The target is 8-oxo-dGTP diphosphatase.

Target sequence: MKKINVVAAIIQCGEEILCVRRGPSKFNYISERYEFPGGKIEVDETKDNAIIREIKEELHLDIHGPTYFNTVDHQYPDFQITMHSFICLIDHKNITLTEHIDQQWLKIDELNNLDWAAADIPIVQKLQAEYIKG

Starting nanobody, numbered sequentially along the chain: DVQLVESGGGLVQPGGSLRLSCAASGFTFSDYIMGWFRQAPGKEREFIGAINLKGGSTFYAVSEKGRFTISRDNSKNTLYLQMNSLRPEDTAVYYCAALGTMVLNLSAADYWGQGTLVTVSS

The structures and binding changes described here are computed predictions, not experimental observations.

The first variant replaces V with W at position 103, in the nanobody's CDR3, and is expected to hurt binding severely. In the starting design, which serves as the reference until a variant improves on it, V103 rests against target I108. With tryptophan, the nanobody has no reliable placement on the target. The large indole ring probably needs more room than this hydrophobic site offers.

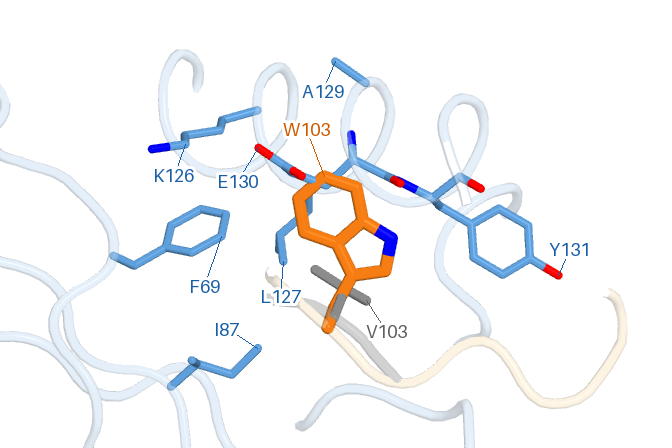
V to W at position 103 is overlaid on the earlier pose, with the old side chain gray, the new one orange and target residues, including F69, I87 and Y131, blue. The close-ups each come from a single predicted structure, whose polar contacts are dashed; the text follows the consensus of the predictions, so the two can differ.

Replacing L with T at position 104, also in CDR3, is expected to hurt greatly. L104 makes a backbone hydrogen bond to target Q12 and lies against target G14 and L89, whereas the variant's binding geometry is uncertain. Threonine has the same backbone groups, so the likely cause is its shorter, more polar side chain, which would cover less of that surface.

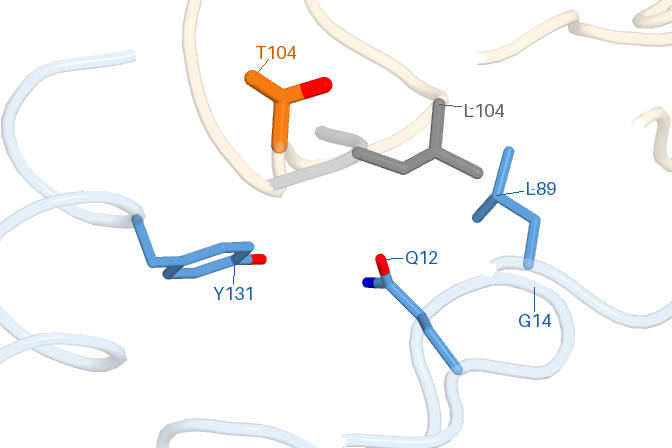
L to T at position 104 is laid onto the earlier pose beside target Q12, G14, L89 and Y131.

In CDR2, L to Q at position 53 is expected to help. Both residues only graze target T67, but the neighboring binder residue N52 gains packing against target L89. A polar amide may suit this lightly engaged position better than a hydrophobic chain, although its own contacts do not explain the gain. This variant becomes the reference.

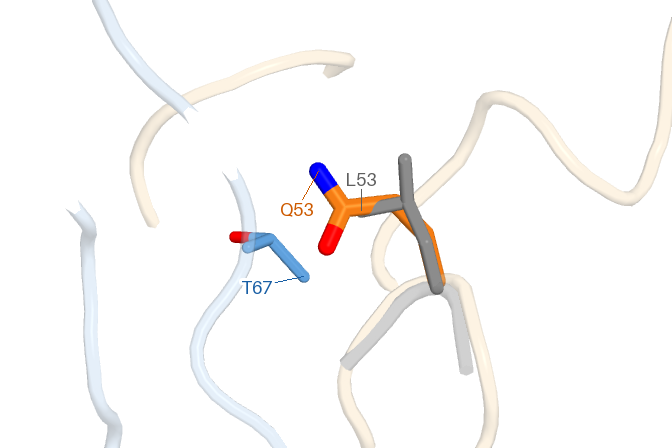
L to Q at position 53 appears next to target T67.

Another CDR2 replacement, F to Y at position 59, is expected to help binding. Either ring sits against target C13, G14 and D91. Tyrosine keeps the aromatic surface and adds a hydroxyl, which may be more comfortable near the acidic D91, but no new hydrogen bond appears to support that explanation. Y59 joins Q53 in the reference.

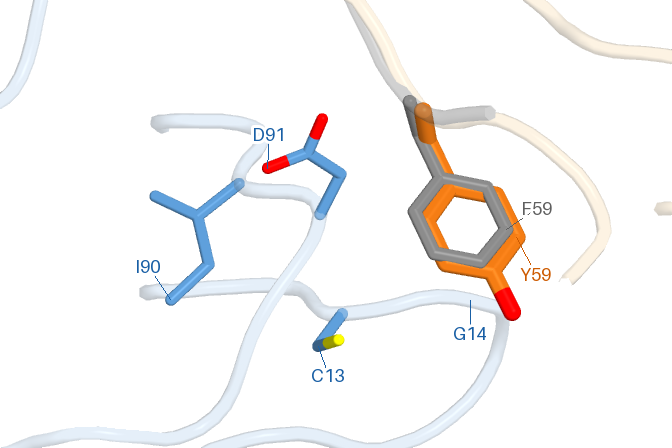
F to Y at position 59 is shown with target C13, G14, I90 and D91.

Little change in binding is expected from T to R at position 101, in CDR3. Threonine has no consistent contact with the target, and the longer arginine only brushes the target's terminal G134. The added positive charge apparently finds no firm partner, and the reference keeps T101.

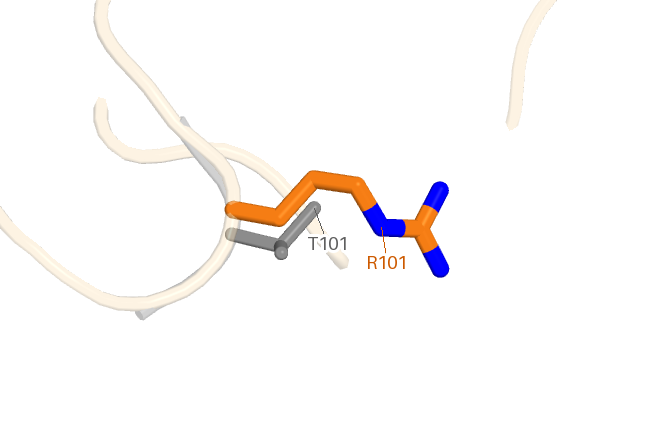
T to R at position 101 is shown with no target residue near enough to draw.

The variant with L to Q at position 104 is expected to hurt binding badly. Leucine's contacts with target Q12, G14 and L89 give way to a complex that cannot be modelled reliably. Glutamine is longer than threonine yet also fares poorly, which suggests that this CDR3 position needs hydrophobic character and that reach alone is insufficient.

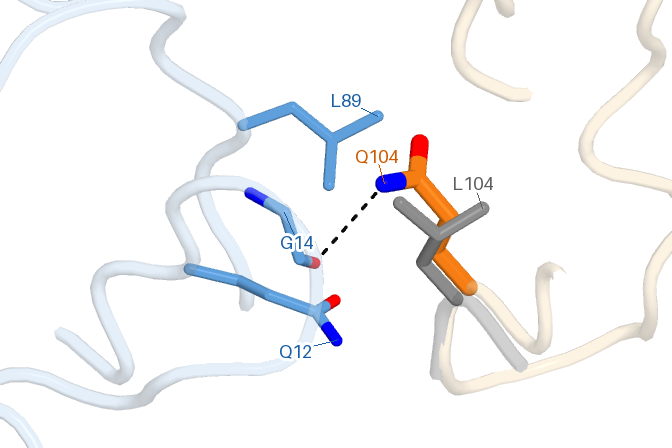
Target Q12, G14 and L89 surround the replacement of L with Q at position 104.

Replacing K with N at position 54, in CDR2, is expected to help greatly. Lysine makes no lasting target contact, while asparagine packs against target G65 and hydrogen bonds to its backbone. Binder V103 also gains contact with target I87. Glycine leaves a loop's backbone accessible, and a short amide plausibly meets it more readily than a long, flexible lysine. N54 is carried forward with Q53 and Y59.

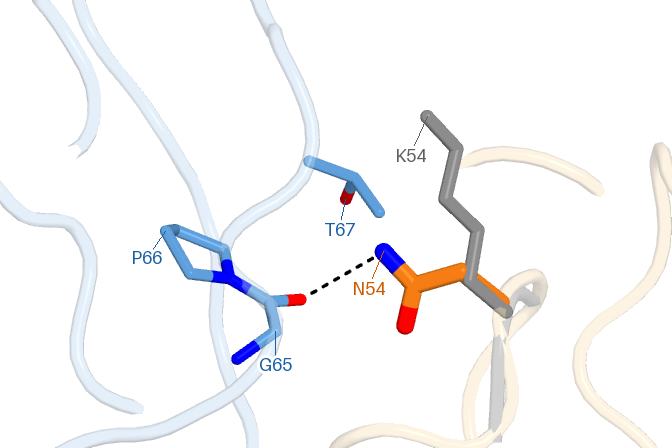
K to N at position 54 is shown beside target G65, P66 and T67.

Two CDR3 replacements together, L to Q at position 104 and S to H at position 107, are expected to hurt substantially. Q104 keeps the backbone hydrogen bond to target Q12 and the packing against target L89, and trades packing on target G14 for a hydrogen bond to its backbone. Where S107 only skims target E15 and Y131, H107 packs against E15 and hydrogen bonds to it through both backbone and side chain. Binder L106 gains contact with target G14, while binder V103 loses target I87.

Added hydrogen bonds need not mean better predicted binding, since polar groups must give up water to form them. Q104 is already damaging alone and is the likely cause; the separate effect of H107 is unknown. Neither is kept.

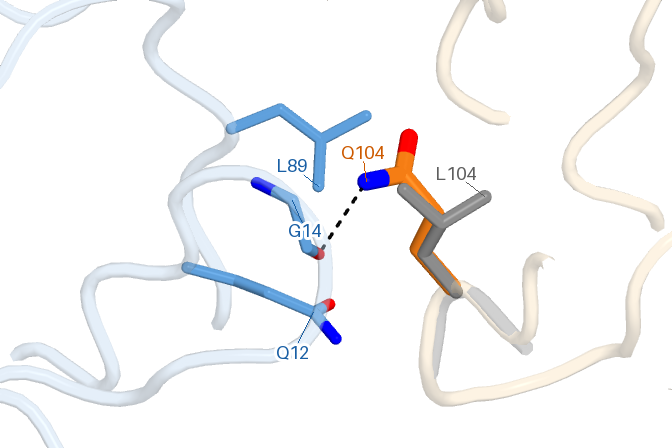
L to Q at position 104, one of the paired replacements, appears with target Q12, G14 and L89.

At position 59 in CDR2, Y to L is expected to hurt sharply. Tyrosine lies against target C13, G14 and D91, but leucine holds no steady contact. The nanobody shifts, and its V103 and L104 lose their packing on target I87 and G14, respectively. The flat ring thus seems to help seat the whole binder, including CDR3.

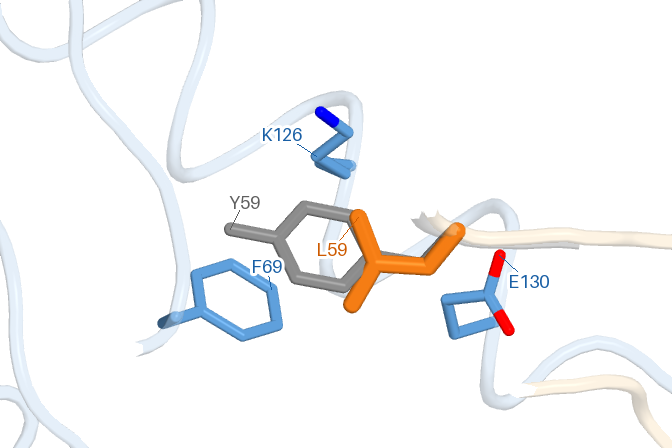
For Y to L at position 59, the old binder is laid onto the new pose, with target F69, K126 and E130 drawn.

The CDR3 replacement A to G at position 108 is expected to leave binding about the same. Both residues make only glancing contact with target G134, so the alanine methyl group appears to contribute little. The reference retains A108.

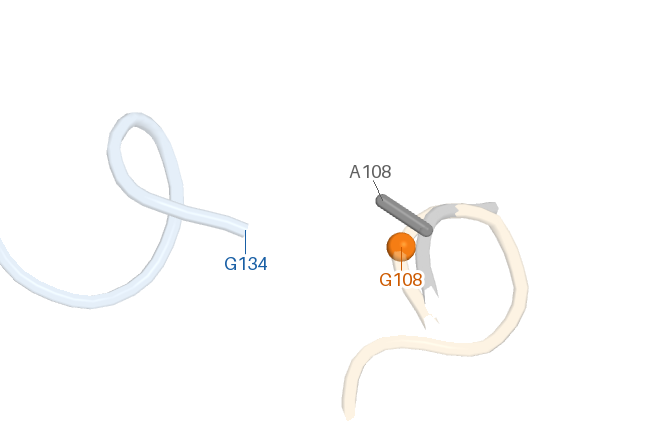
A to G at position 108 is shown near target G134.

Changing Y to H at position 59 is expected to hurt severely. No dependable pose emerges to preserve tyrosine's packing against target C13, G14 and D91. Histidine is aromatic, but smaller and more polar. Taken with phenylalanine and leucine, it suggests that these target loops prefer a broad, six-membered aromatic ring.

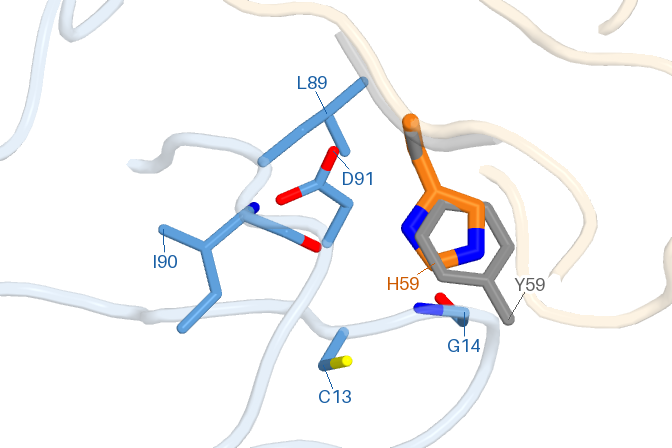
Y to H at position 59 is superimposed on the earlier pose with target C13, G14, L89, I90 and D91.

A variant combining A to R at position 50 in CDR2 with V to L at position 103 in CDR3 is expected to hurt greatly. In the reference, A50 just reaches target L89, and V103 now nestles against target I87, E130 and Y131. The variant cannot be placed with confidence. Both replacements add bulk and arginine adds charge, so crowding is plausible, but neither can be singled out.

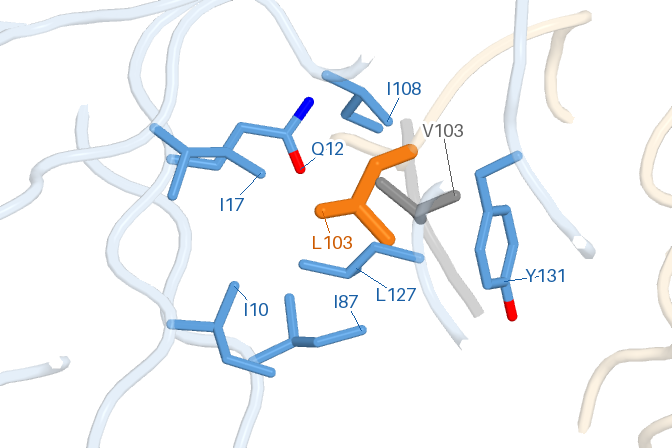
V to L at position 103 is shown among target residues including I87, I108, L127 and Y131.

In CDR3, N to I at position 105 is expected to hurt binding markedly. Asparagine packs against target Y131, a helix residue, and hydrogen bonds to its backbone; isoleucine merely grazes target E130 and Y131. The pose moves, binder S57 loses its hydrogen bond to the backbone of target L89, and binder V103 and L104 lose packing on target E130 and L89, respectively. The amide may be an anchor that a nonpolar side chain cannot supply.

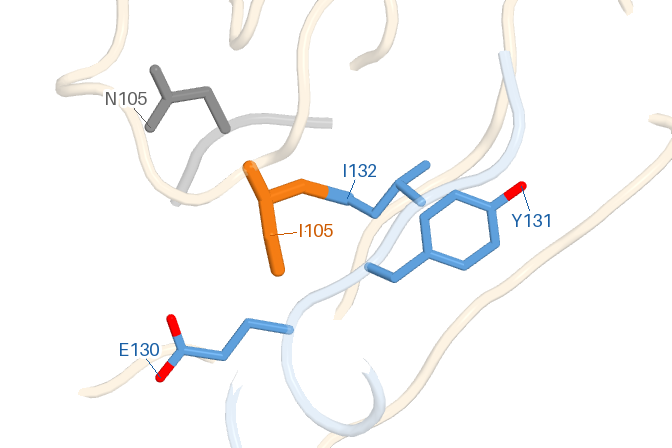
N to I at position 105 appears near target E130, Y131 and I132, with the old binder laid onto the new pose.

Replacing N with W at position 105 is expected to hurt badly. Tryptophan still lies against target Y131, but the hydrogen bond is gone, and binder V103 loses contact with target I87 and E130. Both replacements at this position remove that bond, strengthening the inference that a small polar group matters here. N105 stays.

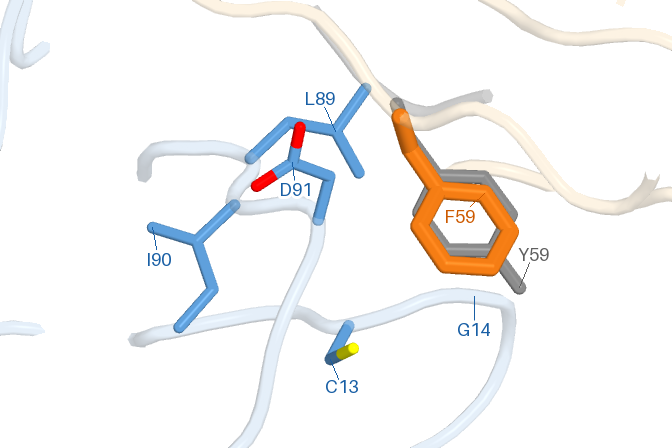
Y to F at position 59 is shown with target C13, G14, L89, I90 and D91.

That replacement, Y to F at position 59, comes paired with Q to W at position 53 in a separate CDR2 variant, which precedes the W105 variant in the series and is expected to hurt severely. In the reference, Q53 has settled against target T67 and Y59 covers target C13, G14 and D91; the double variant has no trustworthy pose. F59 reverses an earlier gain but supports a defined pose in the starting design, so bulky W53 may add to the damage. Their shares cannot be separated, and neither is kept.

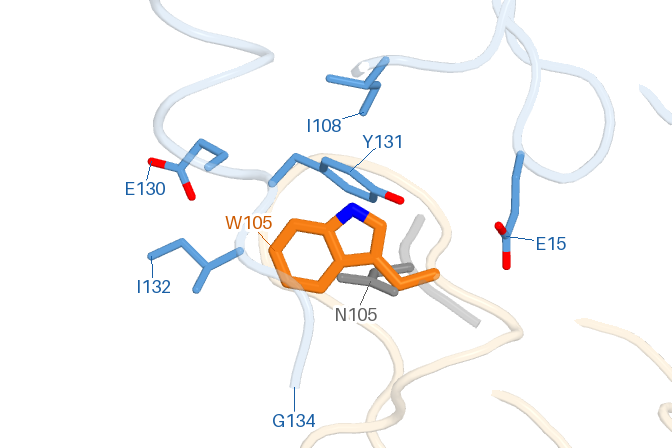
N to W at position 105 is shown with target residues including E15, I108, E130 and Y131.

Together, T to R at position 101 and D to Y at position 110, both in CDR3, are expected to help. Position 101 has no stable target contact before or after. D110 brushes target G134, whereas Y110 lightly meets target E130 and K133. Binder Y59 gains packing on target L89, and binder V103 exchanges target I87 and E130 for F69. Removing a negative charge near target E130 may be useful, and R101 alone makes little difference in an earlier reference. Y110 is never tested alone, however, so the credit belongs to the pair, and both are kept.

This variant is the best overall, with much better predicted binding than the start and a confidently modelled interface. It carries Q53, N54, Y59, R101 and Y110.

Final sequence: DVQLVESGGGLVQPGGSLRLSCAASGFTFSDYIMGWFRQAPGKEREFIGAINQNGGSTYYAVSEKGRFTISRDNSKNTLYLQMNSLRPEDTAVYYCAALGRMVLNLSAAYYWGQGTLVTVSS

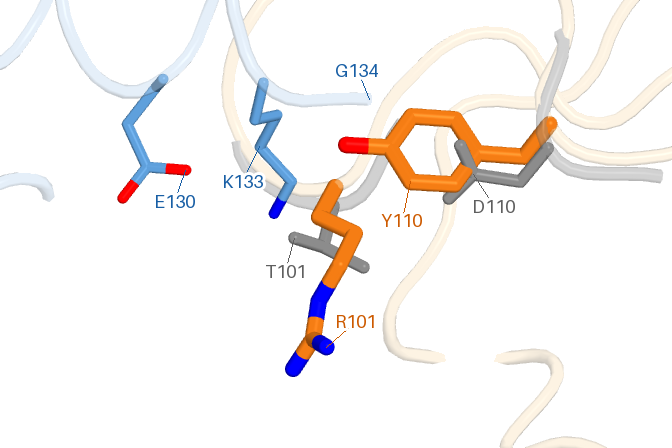
T to R at position 101 and D to Y at position 110 appear with target E130, K133 and G134.



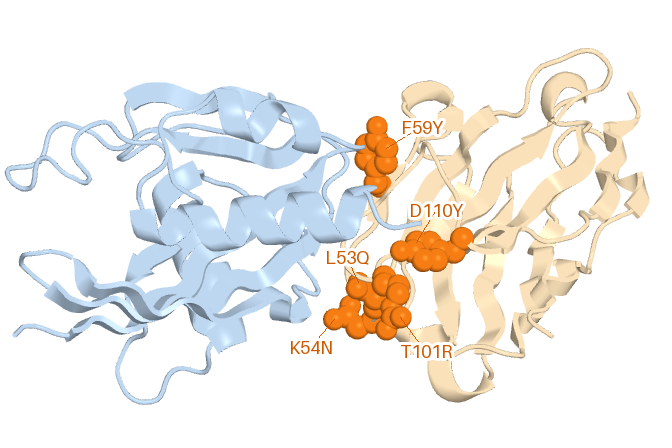
The whole final complex shows the target in pale blue, the binder in pale orange and the side chains that differ from the start as orange spheres.

The predictions favor a binder that holds this target through both CDR2 and CDR3. In CDR2, short polar side chains meet the target's backbone: N52 and N54 bond to target G65, and S57 to target L89. Position 59 needs a broad aromatic ring, preferably tyrosine, against target C13, G14, L89 and D91, while glutamine is preferred to leucine at position 53.

In CDR3, the predictions favor hydrophobic side chains of moderate size: M102 against target F69, K126 and E130, compact V103 against target F69, and L104 against target G14 and L89. The backbones of L104 and L106 bond to target Q12 and E15, and the small amide of N105 bonds to the backbone of target Y131. The fringe is more tolerant, with R101 and Y110 favored as a pair. The replacements to avoid are great bulk at position 103, polar side chains at 104, nonpolar ones at 105, and leucine or histidine at 59.